# Antibody Fv substitutions against a bacterial DUF4242 domain-containing protein

Target, the DUF4242 domain-containing protein: MPKFLTFHCEPEKTWEKLEEAYKQLAKETTAVWIRTYYQREKGRRICEWDAPSEESIIVIFKRMCITWEEILSVEEILPMRWR

Starting Fv, numbered sequentially along each chain: VH: QVQLPESGPRLVKPSETLSLTCSVSGESISKGYYLLTWIRQHPGKGLEWIGNIFSSGKAYYSPSLKTRLTISIDTSKNQFYLRLNSATAADTAVYYCARDPVGGKGGGNPIFGIDVWGQGTTVTVSS VL: DIVMTQSPLSLPVTPGEPASISCRSSQSLLNANSNNNLDWYLQKPGQSPQLLIYLASKRFSGVPDRFSGSGSGTYFTLKISRVEAEDVGVYYCMQWIQLPYTFGQGTKVEIK

Predicted complex (target, then binder):
């Protein structure tokens, strides 16, 4: 399944509101949220997804009223390939 | 100011294909901030969402129409299209094109279901 | 599909008096950000629908403050504090929490 990174900047959003959104994102089956890297100081997040398309993520964001700055289609490069 | 005029034949014979065009003006549909949408209104009845399309060509269809329905887009003409095969009298309706904001880079929050509607075009399916 | 049920289906009103329209959904419309994905539209005679209220309670740009929306989850209300002649038409609620989007049957508001 193709891999995507989604980029968010929401400095005003509290952890409690983020946690509620994550509980819902974890239940999505059409696009699968894998993990998020969170820079708490600036309210920046990078979310990793396995999804059939960028559009499948965008429709989830629409339903949840989630804003996003960018969505990138990516390939994963792991050091285990050379160990 | 965005406008979404619909066009196409007013009369379609049963079993033939219903074909409509939405000509978008006031913005480029290639931006990808919106799902471009078809909605219809049956005589004396309510509104029915029938499908939408991203500027990439990815479309979503109402399950009730999915087997007969194709939505397509031509970003170079700033148009998107509806084709509904095997028309019946039940397809007689006013057809609207509409805008579904999805947010993203430069697009703001996705906080509306539908924010702009076309003027509507009446299609009658009759012998 | 989420079924949207409006009441009443016909609402004759006297100008200057309040009006109230309800909308029930077969499933919750509450999203993870504590908003309800429920819009209200007005279709004036001879016109296409126009957005009045979004996220259950927020007025769209240019909509007079006599219109207000409320409710959460599965039950929603549109109120007009003092009906004016220009408010006649058919009012629709619509959910957009999932595809396909679905509408209520409509409430026809007319002057009696």
């Amino acid at each position: 399944m193709p891999k995507f990174l989604t980029f968010h900047c929401e400095p005003e959003k509290t952890w409690e509101k983020l946690e509620e959104a994550y509980k819902q994102l974890a239940k999505e089956t059409t696009a699968v949220w894998i993990r998020t890297y969170y820079q708490r100081e600036k309210g920046r997040r990078i979310c990793e997804w396995d999804a059939p398309s960028e559009e499948s993520i965008i429709v989830i964001f629409k339903r949840m009223c989630i804003t996003w700055e960018e969505i990138l289609s990516v390939e994963e490069i792991l050091p285990m390939r050379w160990r | 100011q965005v406008q979404l005029p619909e066009s196409g034949p007013r009369l379609v014979k049963p079993s033939e294909t219903l074909s409509l065009t939405c000509s978008v003006s006031g913005e480029s549909i290639s931006k990808g901030y919106y799902l471009l949408t078809w909605i219809r209104q049956h005589p004396g009845k309510g509104l029915e969402w029938i499908g939408n399309i991203f500027s990439s060509g990815k479309a979503y269809y109402s399950p009730s129409l999915k087997t007969r329905l194709t939505i397509s887009i031509d970003t170079s003409k700033n148009q998107f299209y509806l084709r509904l095969n095997s028309a019946t009298a039940a397809d007689t309706a006013v057809y609207y094109c509409a805008r579904d904001p999805v947010g993203g880079k430069g697009g703001g929050n996705p906080i509306f279901g539908i924010d702009v509607w076309g003027q509507g075009t009446t299609v009658t399916v009759s012998s | 599909d989420i079924v949207m049920t409006q009441s009443p289906l016909s609402l004759p009103v006297t100008p200057g008096e309040p009006a109230s329209i309800s909308c029930r959904s077969s499933q919750s419309l509450l999203n993870a950000n504590s908003n309800n994905n429920l819009d209200w539209y007005l279709q004036k005679p001879g016109q296409s629908p126009q957005l009045l209220i979004y996220l259950a309670s927020k007025r769209f740009s240019g909509v007079p403050d006599r219109f207000s929306g409320s409710g959460s989850g599965t039950y929603f209300t549109l109120k007009i504090s003092r009906v004016e002649a220009e408010d006649v038409g058919v009012y629709y609620c619509m959910q957009w929490i999932q595809l396909p989007y679905t509408f209520g049957q409509g409430t026809k508001v007319e002057i009696k």

All structures and binding outcomes here come from computation, and none has been measured.

## Design 1: VL A32G

The A32G variant is predicted to be a stronger binder than the starting Fv. In CDR-L1, Ala32 rests against target helix residues Ala21 and Gln24. Glycine only grazes these two, Glu20 and Met64, while VH Val102 gains contact with target Lys62. Removing the methyl group may let the loop settle more comfortably. This becomes the current lead.

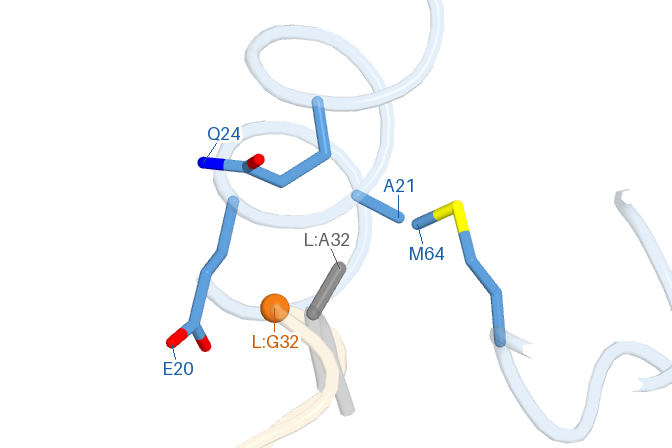
VL A32G beside target Glu20, Ala21, Gln24 and Met64, with the old side chain gray, the new one orange and target residues blue. Dashes in these pictures mark polar contacts in a single prediction; some don't hold up in repeat predictions, and the text doesn't count them.

## Design 2: VH G104E

Against the target, the G104E form is predicted to perform far worse than the current lead. Gly104 in CDR-H3 brushes target Trp68. Glutamate forms a salt bridge with target Lys17 and contacts Cys65, but in a different binding pose. The original arrangement probably cannot accommodate a long, charged side chain here.

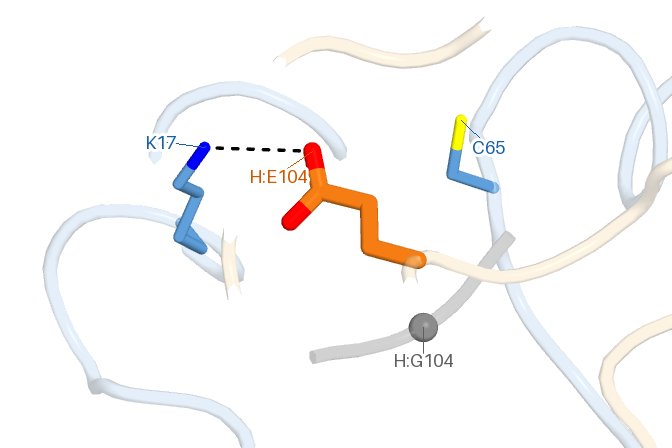
VH G104E with target Lys17 and Cys65, the previous binder overlaid on the new pose.

## Design 3: VH F54L

The F54L change badly hurts predicted binding. Phe54 in CDR-H2 covers target helix residues Glu55, Ile58 and Val59, whereas leucine reaches only Glu55. VH Tyr33 picks up target Trp68, but that apparently cannot replace the ring's hydrophobic contacts.

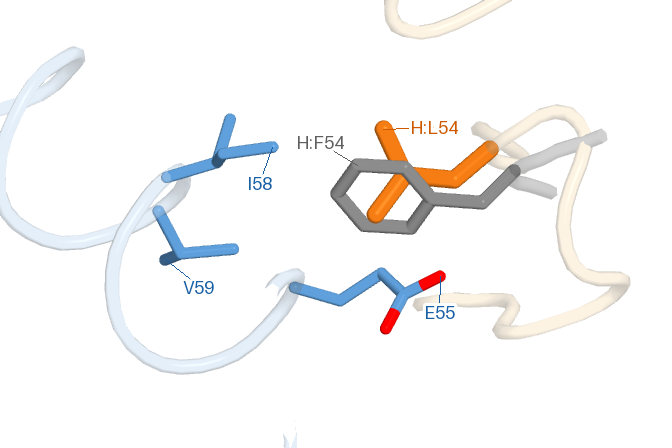
VH F54L with target Glu55, Ile58 and Val59.

## Design 4: VL G32R

The G32R variant is expected to lose much of its affinity. Where glycine made only light contact, arginine pairs with target Glu10, lies against Met64 and Ile66, and hydrogen-bonds to the Cys65 backbone. It also approaches the positive charges of target Lys13 and Arg45. VH Lys105 loses target Trp68 and Glu69, and VL Ser34 loses target Glu20. Bulk and repulsion likely outweigh the gains.

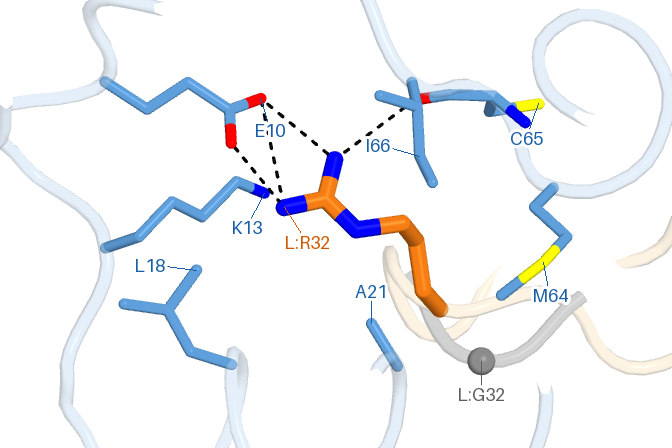
VL G32R near target Glu10, Lys13, Met64, Cys65 and Ile66, the previous binder overlaid on the new pose.

## Design 5: VH D100T + VL N37S

As a variant of the current lead, D100T + N37S is modelled as a much weaker binder, with no reliable pose. In the lead, Asp100 (CDR-H3) forms a salt bridge with target Lys62, and Asn37 (CDR-L1) hydrogen-bonds to the target Arg63 backbone. Threonine lacks the charge and serine has less reach, so either could be responsible.

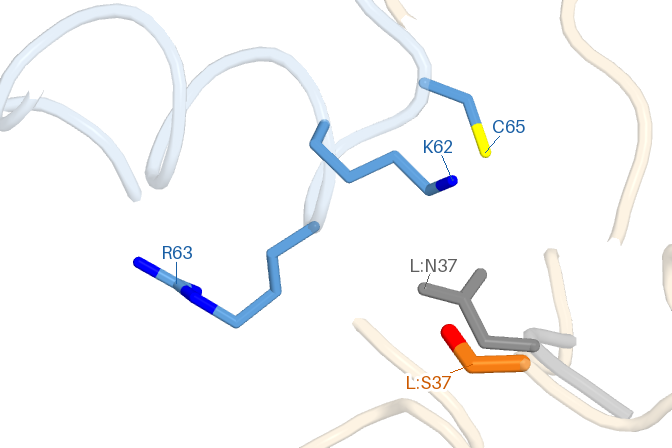
VL N37S near target Lys62, Arg63 and Cys65, the variant overlaid on the earlier pose.

## Design 6: VL G32A + N33D

The G32A + N33D variant is a weaker predicted binder than the current lead. The restored alanine contacts target Gln24 and Met64. Asp33 trades asparagine's packing and backbone hydrogen bond at Met64 for a salt bridge with target Lys13. VH Gly103 gains a backbone bond to target Trp68, but VH Val102 and Pro110 leave Lys62, and VL Ser34 leaves Glu20. Design 1 suggests that alanine costs something, so aspartate's share is unclear.

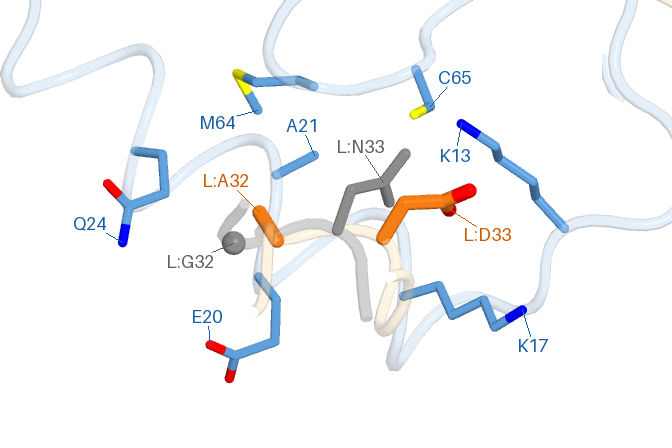
VL G32A + N33D near target Lys13, Ala21, Gln24 and Met64.

## Design 7: VH G104A + VL N31R

The G104A + N31R form performs far worse than the current lead in the prediction. No dependable pose emerges to compare with the lead, where Gly104 skims target Trp68 and Asn31 (CDR-L1) sits against target Met64. Arginine is the larger change and might crowd this spot, but the two substitutions cannot be separated.

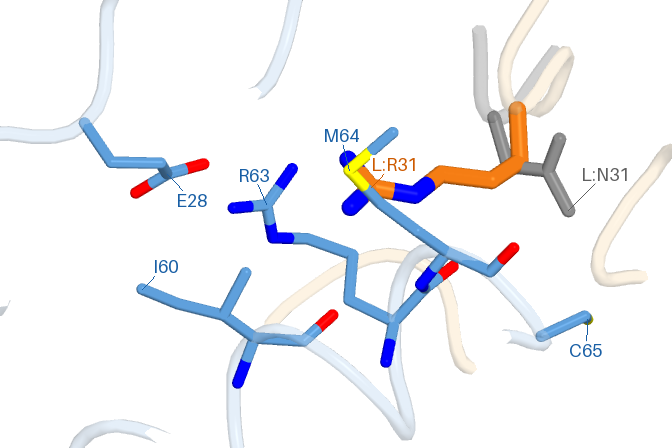
VL N31R near target Arg63, Met64 and Cys65, the variant overlaid on the earlier pose.

## Design 8: VL N37D

The N37D change is computed to hurt binding severely. Asparagine's hydrogen bond to the target Arg63 backbone gives way to a salt bridge with that residue, in a different pose. Aspartate is similar in size but cannot donate a side-chain hydrogen bond, which may be what this position requires.

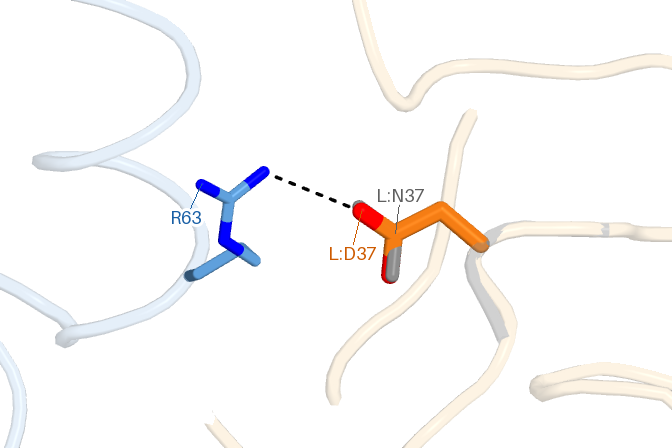
VL N37D with target Arg63, the previous binder overlaid on the new pose.

## Design 9: VH Y60R + VL L55F

The Y60R + L55F variant is expected to lose a great deal of affinity. Tyr60 in CDR-H2 lies against target Val59, which arginine hardly reaches. In CDR-L2, phenylalanine makes fuller contact with target Cys65 than Leu55 does. The pose shifts, and VH Val102, Pro110 and Phe112 all lose contacts with target Lys62. Either substitution could cause that displacement.

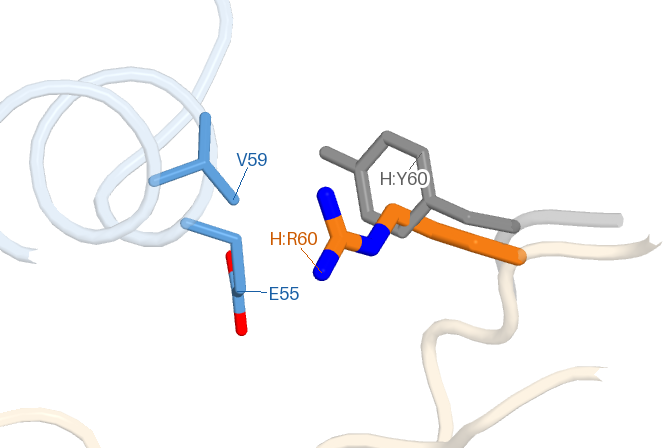
VH Y60R with target Glu55 and Val59.

## Design 10: VH S56Q

As a variant of the current lead, S56Q is predicted to bind much more weakly. Ser56 in CDR-H2 hydrogen-bonds to target Glu55, while the glutamine version finds no convincing pose. Glutamine can also donate hydrogen bonds, so its extra length is the likelier problem.

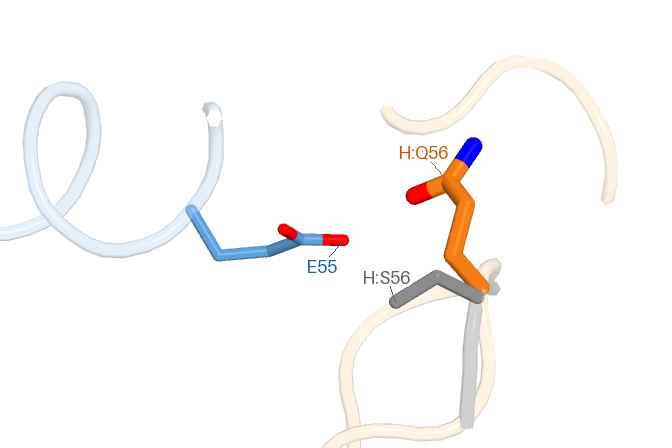
VH S56Q near target Glu55, the variant overlaid on the earlier pose.

## Design 11: VL G32M

The G32M variant is modelled as a far weaker binder than the current lead. Methionine presses against target Gln24, which glycine only grazed, and neighboring VL Asn31 loses target Met64. Since an uncharged side chain also fares poorly, size looks like the common problem here.

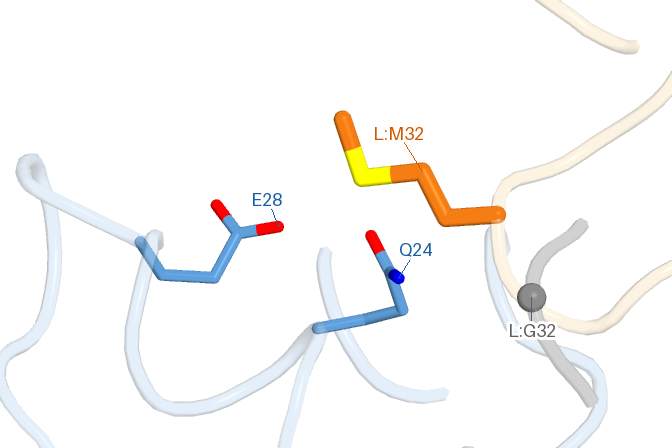
VL G32M with target Gln24 and Glu28.

## Design 12: VH S56D

Against the target, the S56D form is predicted to perform about on a par with the current lead, which stays in place. Serine's hydrogen bond to target Glu55 fades to a marginal contact, and VH Phe54 and Tyr60 lose target Val59. The contacts do not explain why this costs so little, though aspartate's shortness may help.

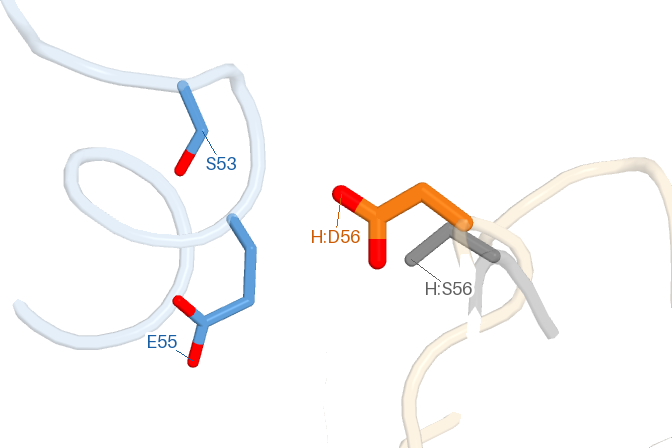
VH S56D with target Ser53 and Glu55.

## Design 13: VH F54V

The F54V change sharply hurts computed binding, and no trustworthy pose remains. Valine is smaller still than leucine and probably cannot span target Glu55, Ile58 and Val59 as the phenylalanine ring does.

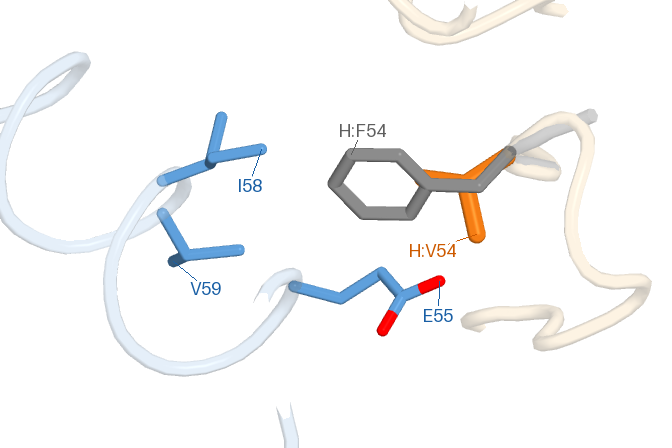
VH F54V near target Glu55, Ile58 and Val59, the variant overlaid on the earlier pose.

## Design 14: VL L55I + L99D

The L55I + L99D variant is expected to gain affinity. Isoleucine, like leucine, only brushes target Cys65. Leu99 in CDR-L3 has no consistent target contact, but aspartate forms a salt bridge with target Arg63.

Elsewhere, VH Leu35 gains target Lys62, VH Phe112 gains Cys65, and VL Asn33 hydrogen-bonds to Lys13. VH Pro110 and Phe112 give up Lys62, and VH Val102 loses its backbone bond to Trp68. The salt bridge is a plausible contributor, but neither substitution is tested alone. Both enter the current lead.

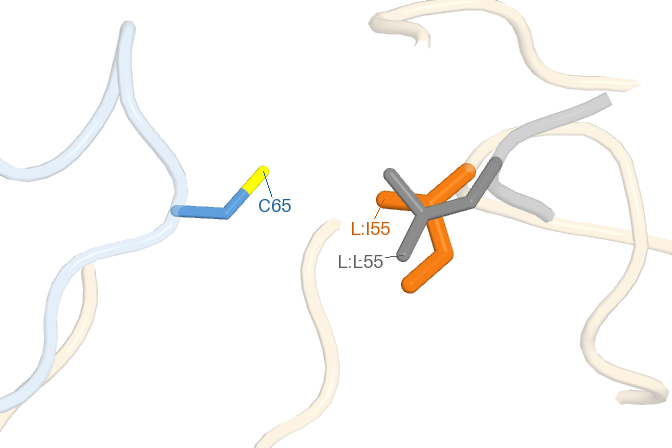
VL L55I with target Cys65.

## Design 15: VH G104S

As a variant of the current lead, G104S is a stronger predicted binder. Serine settles against target Trp68, which glycine only skimmed. Neighboring VH Lys105 adds packing against target Thr67 and Trp68 and a hydrogen bond to the Cys9 backbone. A small side chain may steady the loop without the displacement seen with glutamate. This substitution is kept.

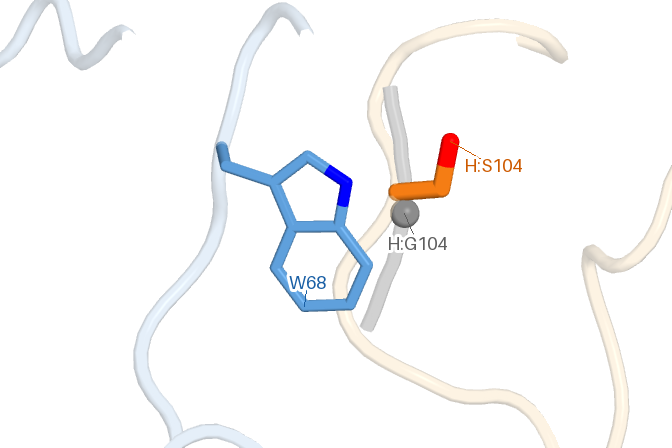
VH G104S with target Trp68.

## The best design overall

Design 15 combines VH G104S with VL A32G + L55I + L99D. It has a confidently modelled interface and is predicted to bind far better than the starting Fv.

Final sequence: VH: QVQLPESGPRLVKPSETLSLTCSVSGESISKGYYLLTWIRQHPGKGLEWIGNIFSSGKAYYSPSLKTRLTISIDTSKNQFYLRLNSATAADTAVYYCARDPVGSKGGGNPIFGIDVWGQGTTVTVSS VL: DIVMTQSPLSLPVTPGEPASISCRSSQSLLNGNSNNNLDWYLQKPGQSPQLLIYIASKRFSGVPDRFSGSGSGTYFTLKISRVEAEDVGVYYCMQWIQDPYTFGQGTKVEIK

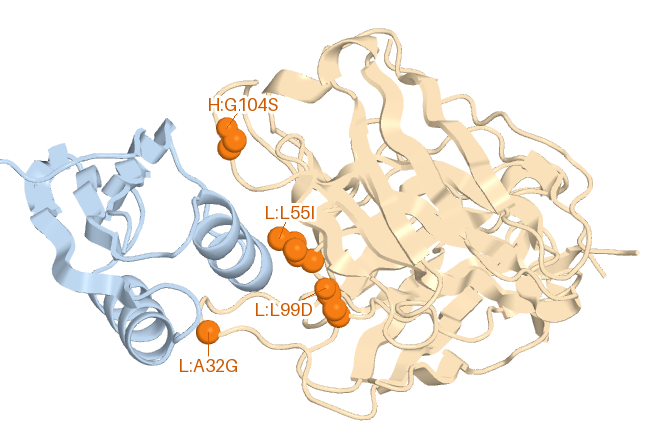
The final complex, with the target pale blue, the binder pale orange and side chains that differ from the start shown as orange spheres.

## What this target wants from a binder

The predictions favor an aromatic ring at VH 54 over target Ile58 and Val59, with a short side chain, serine or aspartate, at VH 56. In CDR-H3, they favor serine at VH 104, with Gly103 and Lys105 bonding to the target Trp68 backbone and Lys105 pairing with Glu69.

Target Lys62 and Arg63 are met by VH Asp100 and VL Asp99, while VH Tyr60 covers Val59, although none of these three is tested in isolation. In CDR-L1, the models favor glycine at VL 32, with asparagines at 31, 33 and 37 bonding to the backbone of target Arg63 and Met64.

The predictions argue against bulk at VL 32, long side chains at VH 56 or 104, smaller aliphatic residues at VH 54, and aspartate at VL 37. A new salt bridge is not enough by itself: here it accompanies weaker predicted binding whenever the pose changes or it replaces a hydrogen bond to the target backbone.